The surface covered by this binder consists of a strand near the target's N-terminus, the loop leading into it, and a neighbouring helix that carries both hydrophobic and charged side chains. The target is a bacterial GCN5-related N-acetyltransferase, and its partner is a 90-residue minibinder. All structures and outcomes here are computed from modelled complexes, and none is measured.

Target sequence: MLPTIRKATTGDISQIVDFQMNMALETERLELNRDILTAGVTNVLTGDRGASYYMAEIEGTLAGMLMITLEWSDWRNGWVWWIQSVYTRPEFRGKGLYKMLYSHIVNLAEKSEEVSGIRLYVDKTNTSAQKVYKTLGMNGDHYLVYEWMKG

Starting binder: GTVETFNGMAPVPLKDGAKARLLLKETDDARKTATILLSIEEDGEVLSYMITLPAEAAAEVVKAQRSGGKDPKGLAVLEAVVAEIRRRAQ

Predicted structure:
């Protein structure tokens, strides 16, 4: 099978959960609660949570994913799509999956007149991802992200 | 390799009613090939496929994209690439 980008289906739930568990462990040294995560992923795929997952397949194996979430922009009278949870399995890194996933999302956003743009967070230390996004035309100069997490 | 994107361009209509759009091209000068990411929209579903082509074929796909399908040779090569993608995806 050719390398392919597609929207996730409910058949992808366990693999999405695995990817999220692996990403959190790798990037944050955090072991997510699998039961809570599985419920959350299921709710995205079976309900209206304003979110979607997209899968990269290579040679019959799911190689990576990203998640889209929605922000309403009253200034633009349109949606801004947030790219989140970008993950590539280690054995498939260096094959351009970020570029494929991102380009697929841009294509979908350009198709929709209701979508005004795309945003994402990138770890300050992930210079390779930053270079890819700059090559693809994204601008990282406008904002800093601050967060307060309930806990 | 050189990376080229094709943002802002309309999908190219295909003979069977599907639409194709070239999203990305990365050239490998040493191998005289290019790897492209091609979107195919059919029955409301959009999928993107990565395929490596001889550089000359990839150039014709670019012509198809830039001309909106009005370059006859470019369109013919694009149609052949889509057919090959479909055969390999089956």

Binder strand 5 pairs with the target through backbone hydrogen bonds, from S48 to target I5 and from M50 to target P3. Strands 3 and 4 face the target helix, where binder L23 and L37 provide packing, and R21, E26 and E41 form salt bridges with target E110, K99 and K111, respectively. Binder helix 2 rests against target L2. Each mutant is built on and compared with the reference, meaning the best design so far.

R88K, in helix 2, leaves predicted binding essentially unchanged. Lysine lies against target L2 just as arginine does, probably because both have a long aliphatic stem to offer a leucine. The starting design remains the reference.

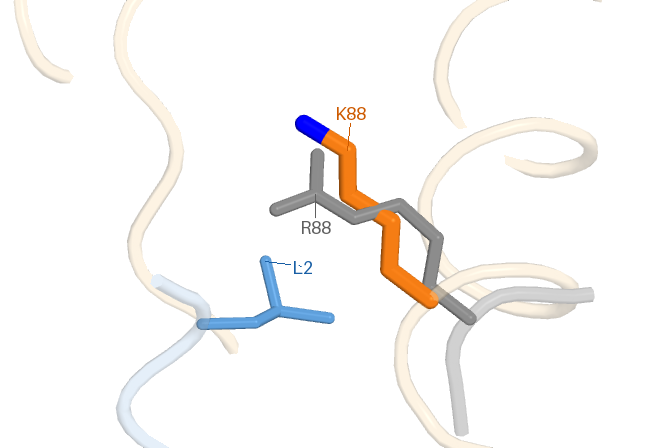
R88K beside target L2, with the old side chain in gray, the new one in orange and the target in blue. Dashes in these pictures mark polar contacts in a single prediction; the text goes by what most predictions agree on, which may be fewer bonds.

S48I, in strand 5, brings a large predicted loss. Besides its backbone pairing, the serine nestles against target I5 and H104 and hydrogen bonds to the histidine. The mutant cannot be placed on the target with confidence. Isoleucine has no hydroxyl, and its branched side chain may be too bulky for this site.

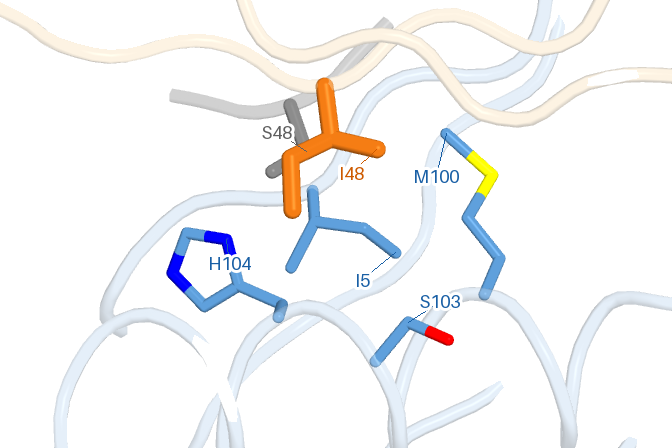
S48I among target I5, M100, S103 and H104.

With L37E, in strand 4, the modelled interaction gets much weaker. Leucine covers target M100 in the reference, whereas the mutant has no reliable bound arrangement. A likely cause is the cost of stripping water from a carboxylate to set it against a nonpolar methionine.

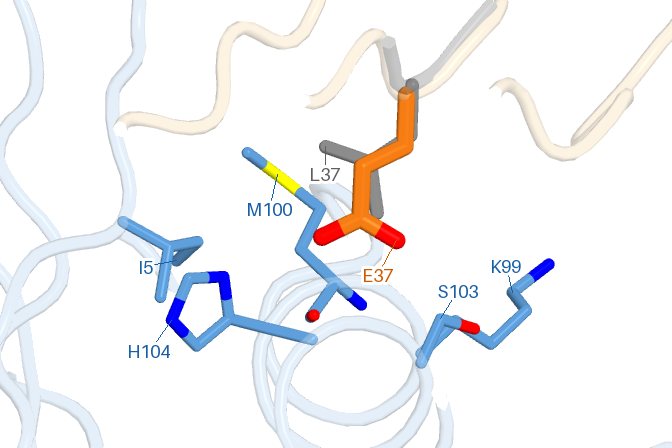
L37E laid onto the reference pose, near target K99, M100 and S103.

S48N is far inferior by the score. Asparagine could in principle replace the serine's hydrogen bond to target H104, yet no convincing complex emerges. Polarity alone appears insufficient, and the larger amide may have the wrong shape.

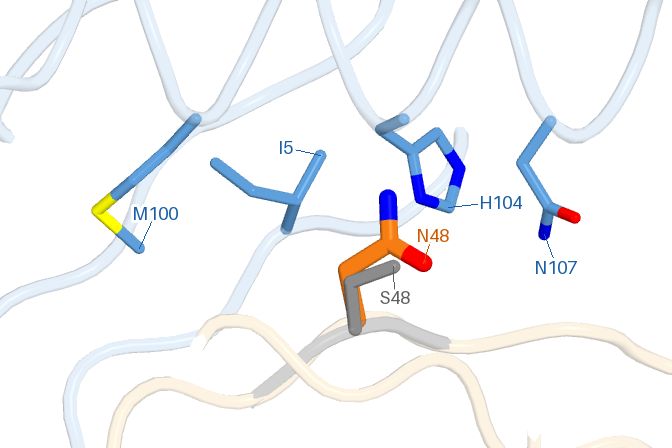
S48N laid onto the reference pose, with target I5, M100, H104 and N107.

S48Q sharply reduces predicted binding. This longer amide also leaves the binder's placement uncertain. Since isoleucine, asparagine and glutamine are all larger than serine, the simplest inference is that there is little room beside target I5 and H104.

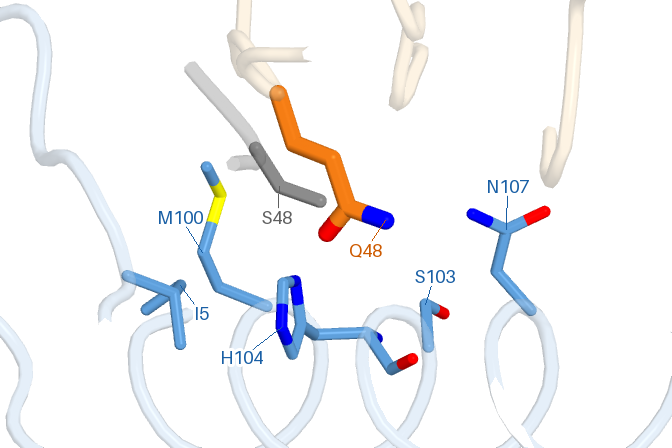
S48Q with target I5, M100, S103, H104 and N107.

L47K, in strand 5, improves predicted binding. Lysine lies along target R6, as leucine did, while binder S48 loses its packing against target I5. These contacts do not explain the gain, particularly as lysine and arginine carry the same charge. The mutant becomes the reference.

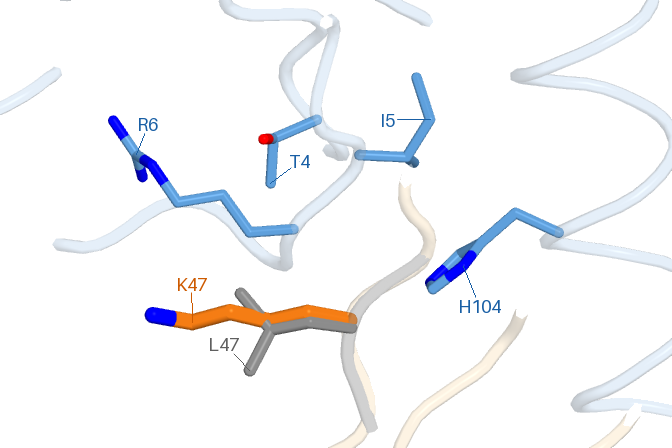
L47K alongside target T4, I5, R6 and H104.

V3E+N7R+Y49H yields a predicted gain. In strand 1, V3 only grazes target K99, but E3 rests against it and forms a salt bridge. In a binder loop, the longer R7 lies across target V106 and E110, which N7 hardly reaches. In strand 5, Y49 contacts target L2 and T4, whereas H49 gives up L2 and adds a hydrogen bond to T4. Binder V46 also gains contact with target H104. Each mutation plausibly suits its partner, but their effects cannot be separated, and all three are carried forward.

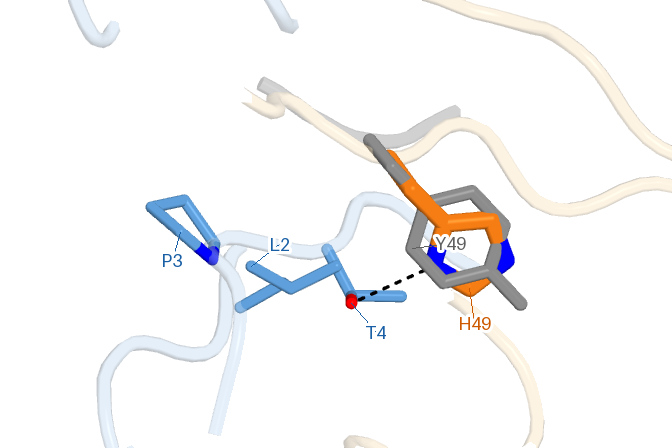
Y49H next to target L2, P3 and T4.

L37I is superior by the score. Isoleucine preserves the hydrophobic contact with target M100 and also meets K99. Some contacts of the starting design return: binder L23 with target S103, E26 with K99, and S48 with I5. Meanwhile, binder L24 and I51 lose touch with target S103 and L2, respectively. Branching closer to the backbone may seat the sheet better against the helix while keeping the site nonpolar, as glutamate did not. I37 joins the reference.

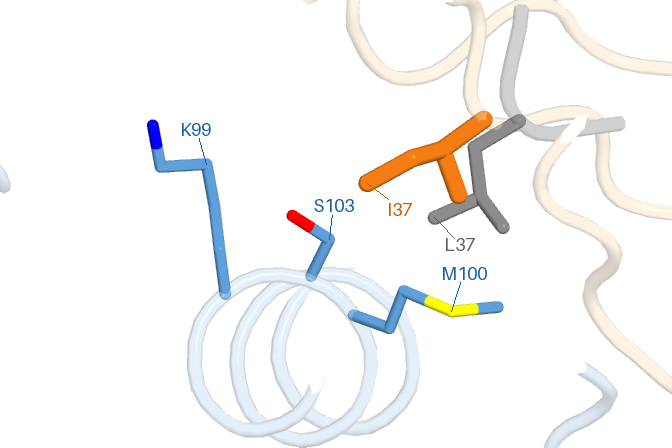
L37I facing target K99, M100 and S103.

E3R+R7K+E26L is predicted to be harmful. The salt bridges from binder E3 and E26 to target K99 disappear. R3 hydrogen bonds to the backbone of target T135 but brings a positive charge close to K99, and L26 finds no lasting partner. K7 merely brushes target E110, where R7 covered V106 and E110. Poorer charge matching and lost packing may both contribute.

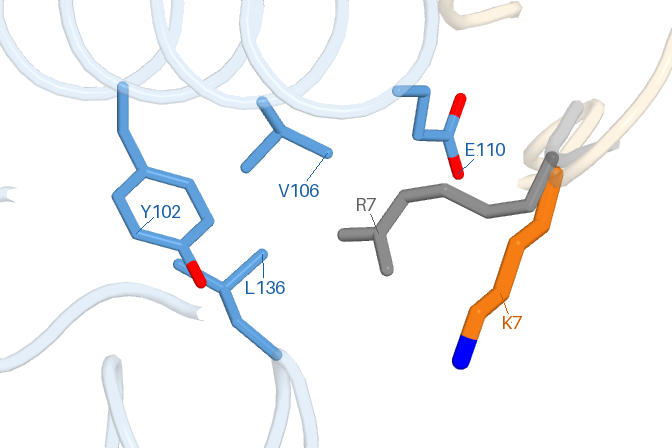
R7K near target Y102, V106, E110 and L136.

For E3D+E26K+I37K, the predicted loss is large. In the reference, all three positions touch target K99, but the mutant gives no trustworthy pose to inspect. D3 keeps its charge with a shorter reach, while the new lysines would surround K99 with like charge and replace a hydrophobic partner of target M100. Repulsion is a reasonable explanation, though no single mutation can be blamed.

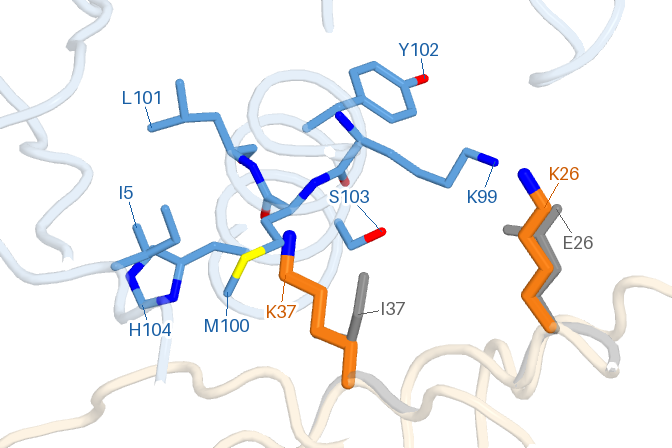
I37K and E26K laid onto the reference pose, around target K99, M100 and S103.

E3W+L23D+R88L makes the modelled interaction much weaker. W3 touches target K99 but cannot form the salt bridge. In strand 3, D23 largely withdraws from target S103 and N107, which leucine covered, and binder R21 loses its hydrogen bond to N107. L88 still meets target L2. The contacts suggest that the damage lies along the target helix, without isolating its source.

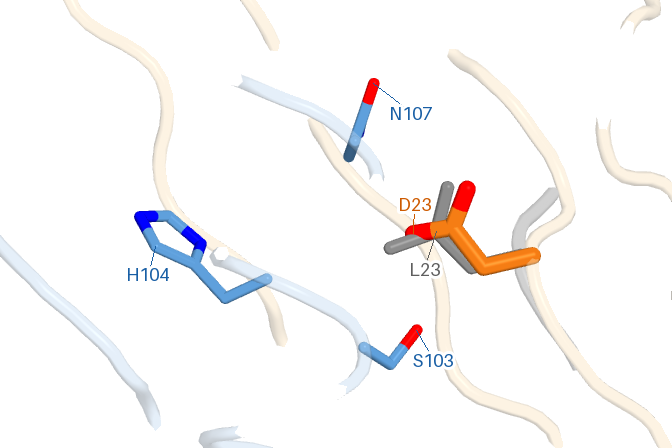
L23D opposite target S103, H104 and N107.

Under E26I+V46I+M50E, predicted binding is greatly reduced. I26 forfeits the salt bridge to target K99, while I46 keeps target L108 and adds K111. E50 retains the backbone bond to target P3 and still lies against P3 and M100, but it puts a charge where methionine matched these nonpolar neighbours. Binder K47 also loses a contact it has with target T4 in the reference. The missing salt bridge and a partly buried carboxylate are both plausible costs.

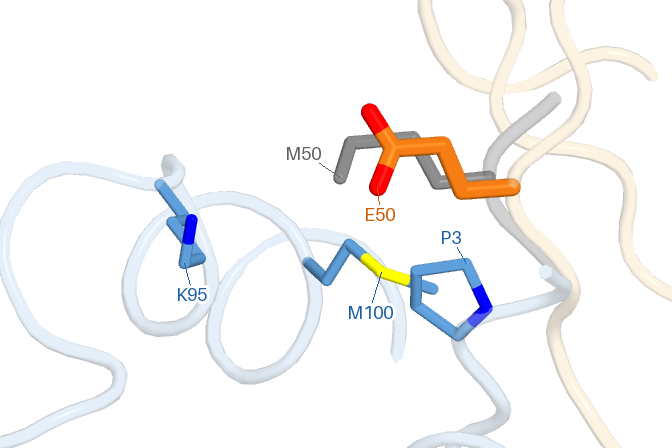
M50E with target P3, K95 and M100.

R88K, now made on the current reference, is predicted to be harmless but brings no clear gain. Either side chain leans on target L2, so the same tolerance holds in this background. R88 stays.

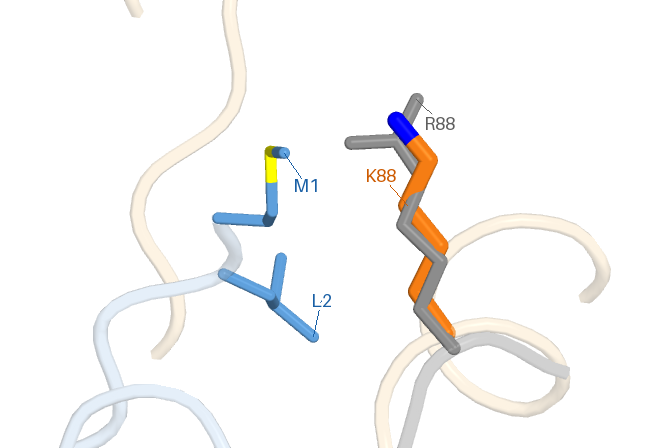
R88K beside target M1 and L2.

E41D, in strand 4, is about level by the score. The salt bridge to target K111 survives the shorter side chain, perhaps because the flexible lysine makes up the distance. The reference keeps E41.

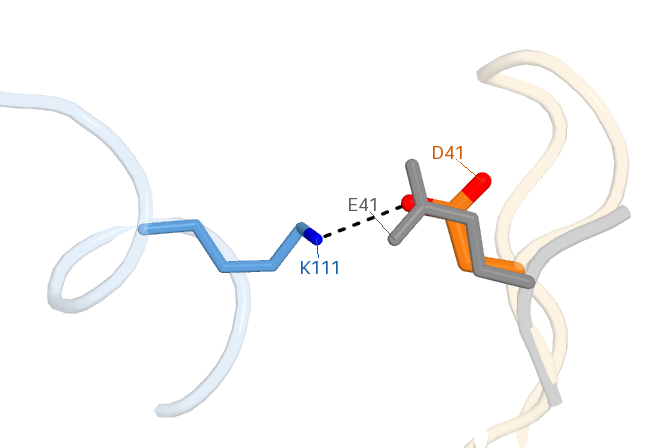
E41D and target K111.

A89E, in helix 2, makes no appreciable difference to predicted binding. Alanine skims target L2, and glutamate only skims L2 and T4. A position so peripheral can probably leave its charge in water. The mutation is not retained.

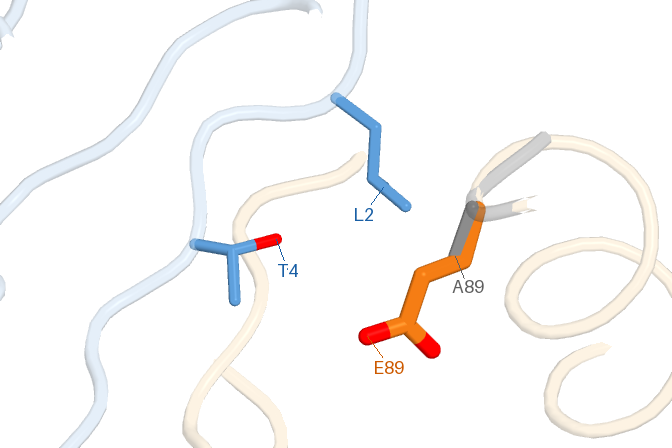
A89E near target L2 and T4.

H49L is predicted to be very harmful. Leucine contacts target L2 and T4 but cannot make histidine's hydrogen bond to T4, and binder K47 loses its contact with T4 as well. Tyrosine, present in earlier references, also lacked this bond, so the loss may reflect the missing flat ring as well as the missing polar interaction.

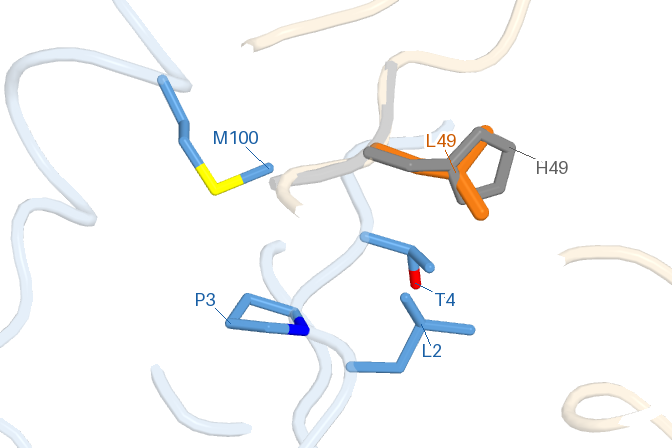
H49L with target L2, P3, T4 and M100.

The best design overall carries V3E+N7R+L37I+L47K+Y49H. It is far superior to the starting binder by the score, and its interface is modelled with confidence.

Final binder: GTEETFRGMAPVPLKDGAKARLLLKETDDARKTATIILSIEEDGEVKSHMITLPAEAAAEVVKAQRSGGKDPKGLAVLEAVVAEIRRRAQ

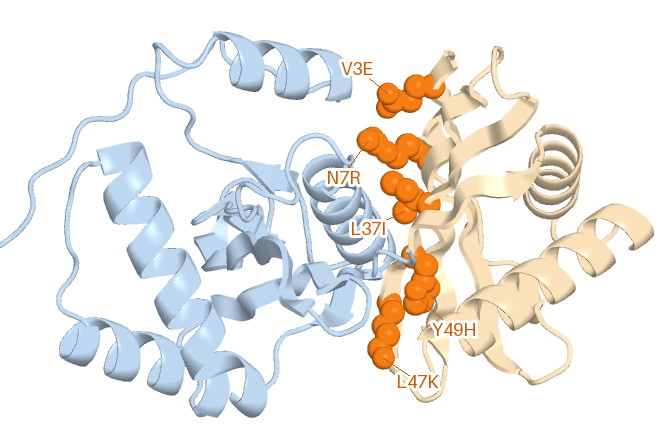
The whole final complex, with the target in pale blue, the binder in pale orange and the side chains that differ from the start as orange spheres.

Against this target, the predictions favor a binder strand that pairs with the backbone of target P3 and I5. That strand does best with a small serine at 48 beside target H104, and with histidine at 49 hydrogen bonding to target T4. Lysine is preferred to leucine at 47, for unclear reasons. Target M100 calls for hydrophobic cover, with isoleucine the best residue tried at binder position 37. Nonpolar M50 and L23 also appear worth keeping, although that evidence comes from combined mutations.

Around this core, the favored designs match the charges of the target helix, with acids at binder positions 3 and 26 for K99, arginines at 7 and 21 near E110, and either acid at 41 for K111. Binder positions 88 and 89 tolerate the single mutations tried. The predictions argue against larger residues at 48, leucine at 49, charges against target M100, and positive side chains near target K99.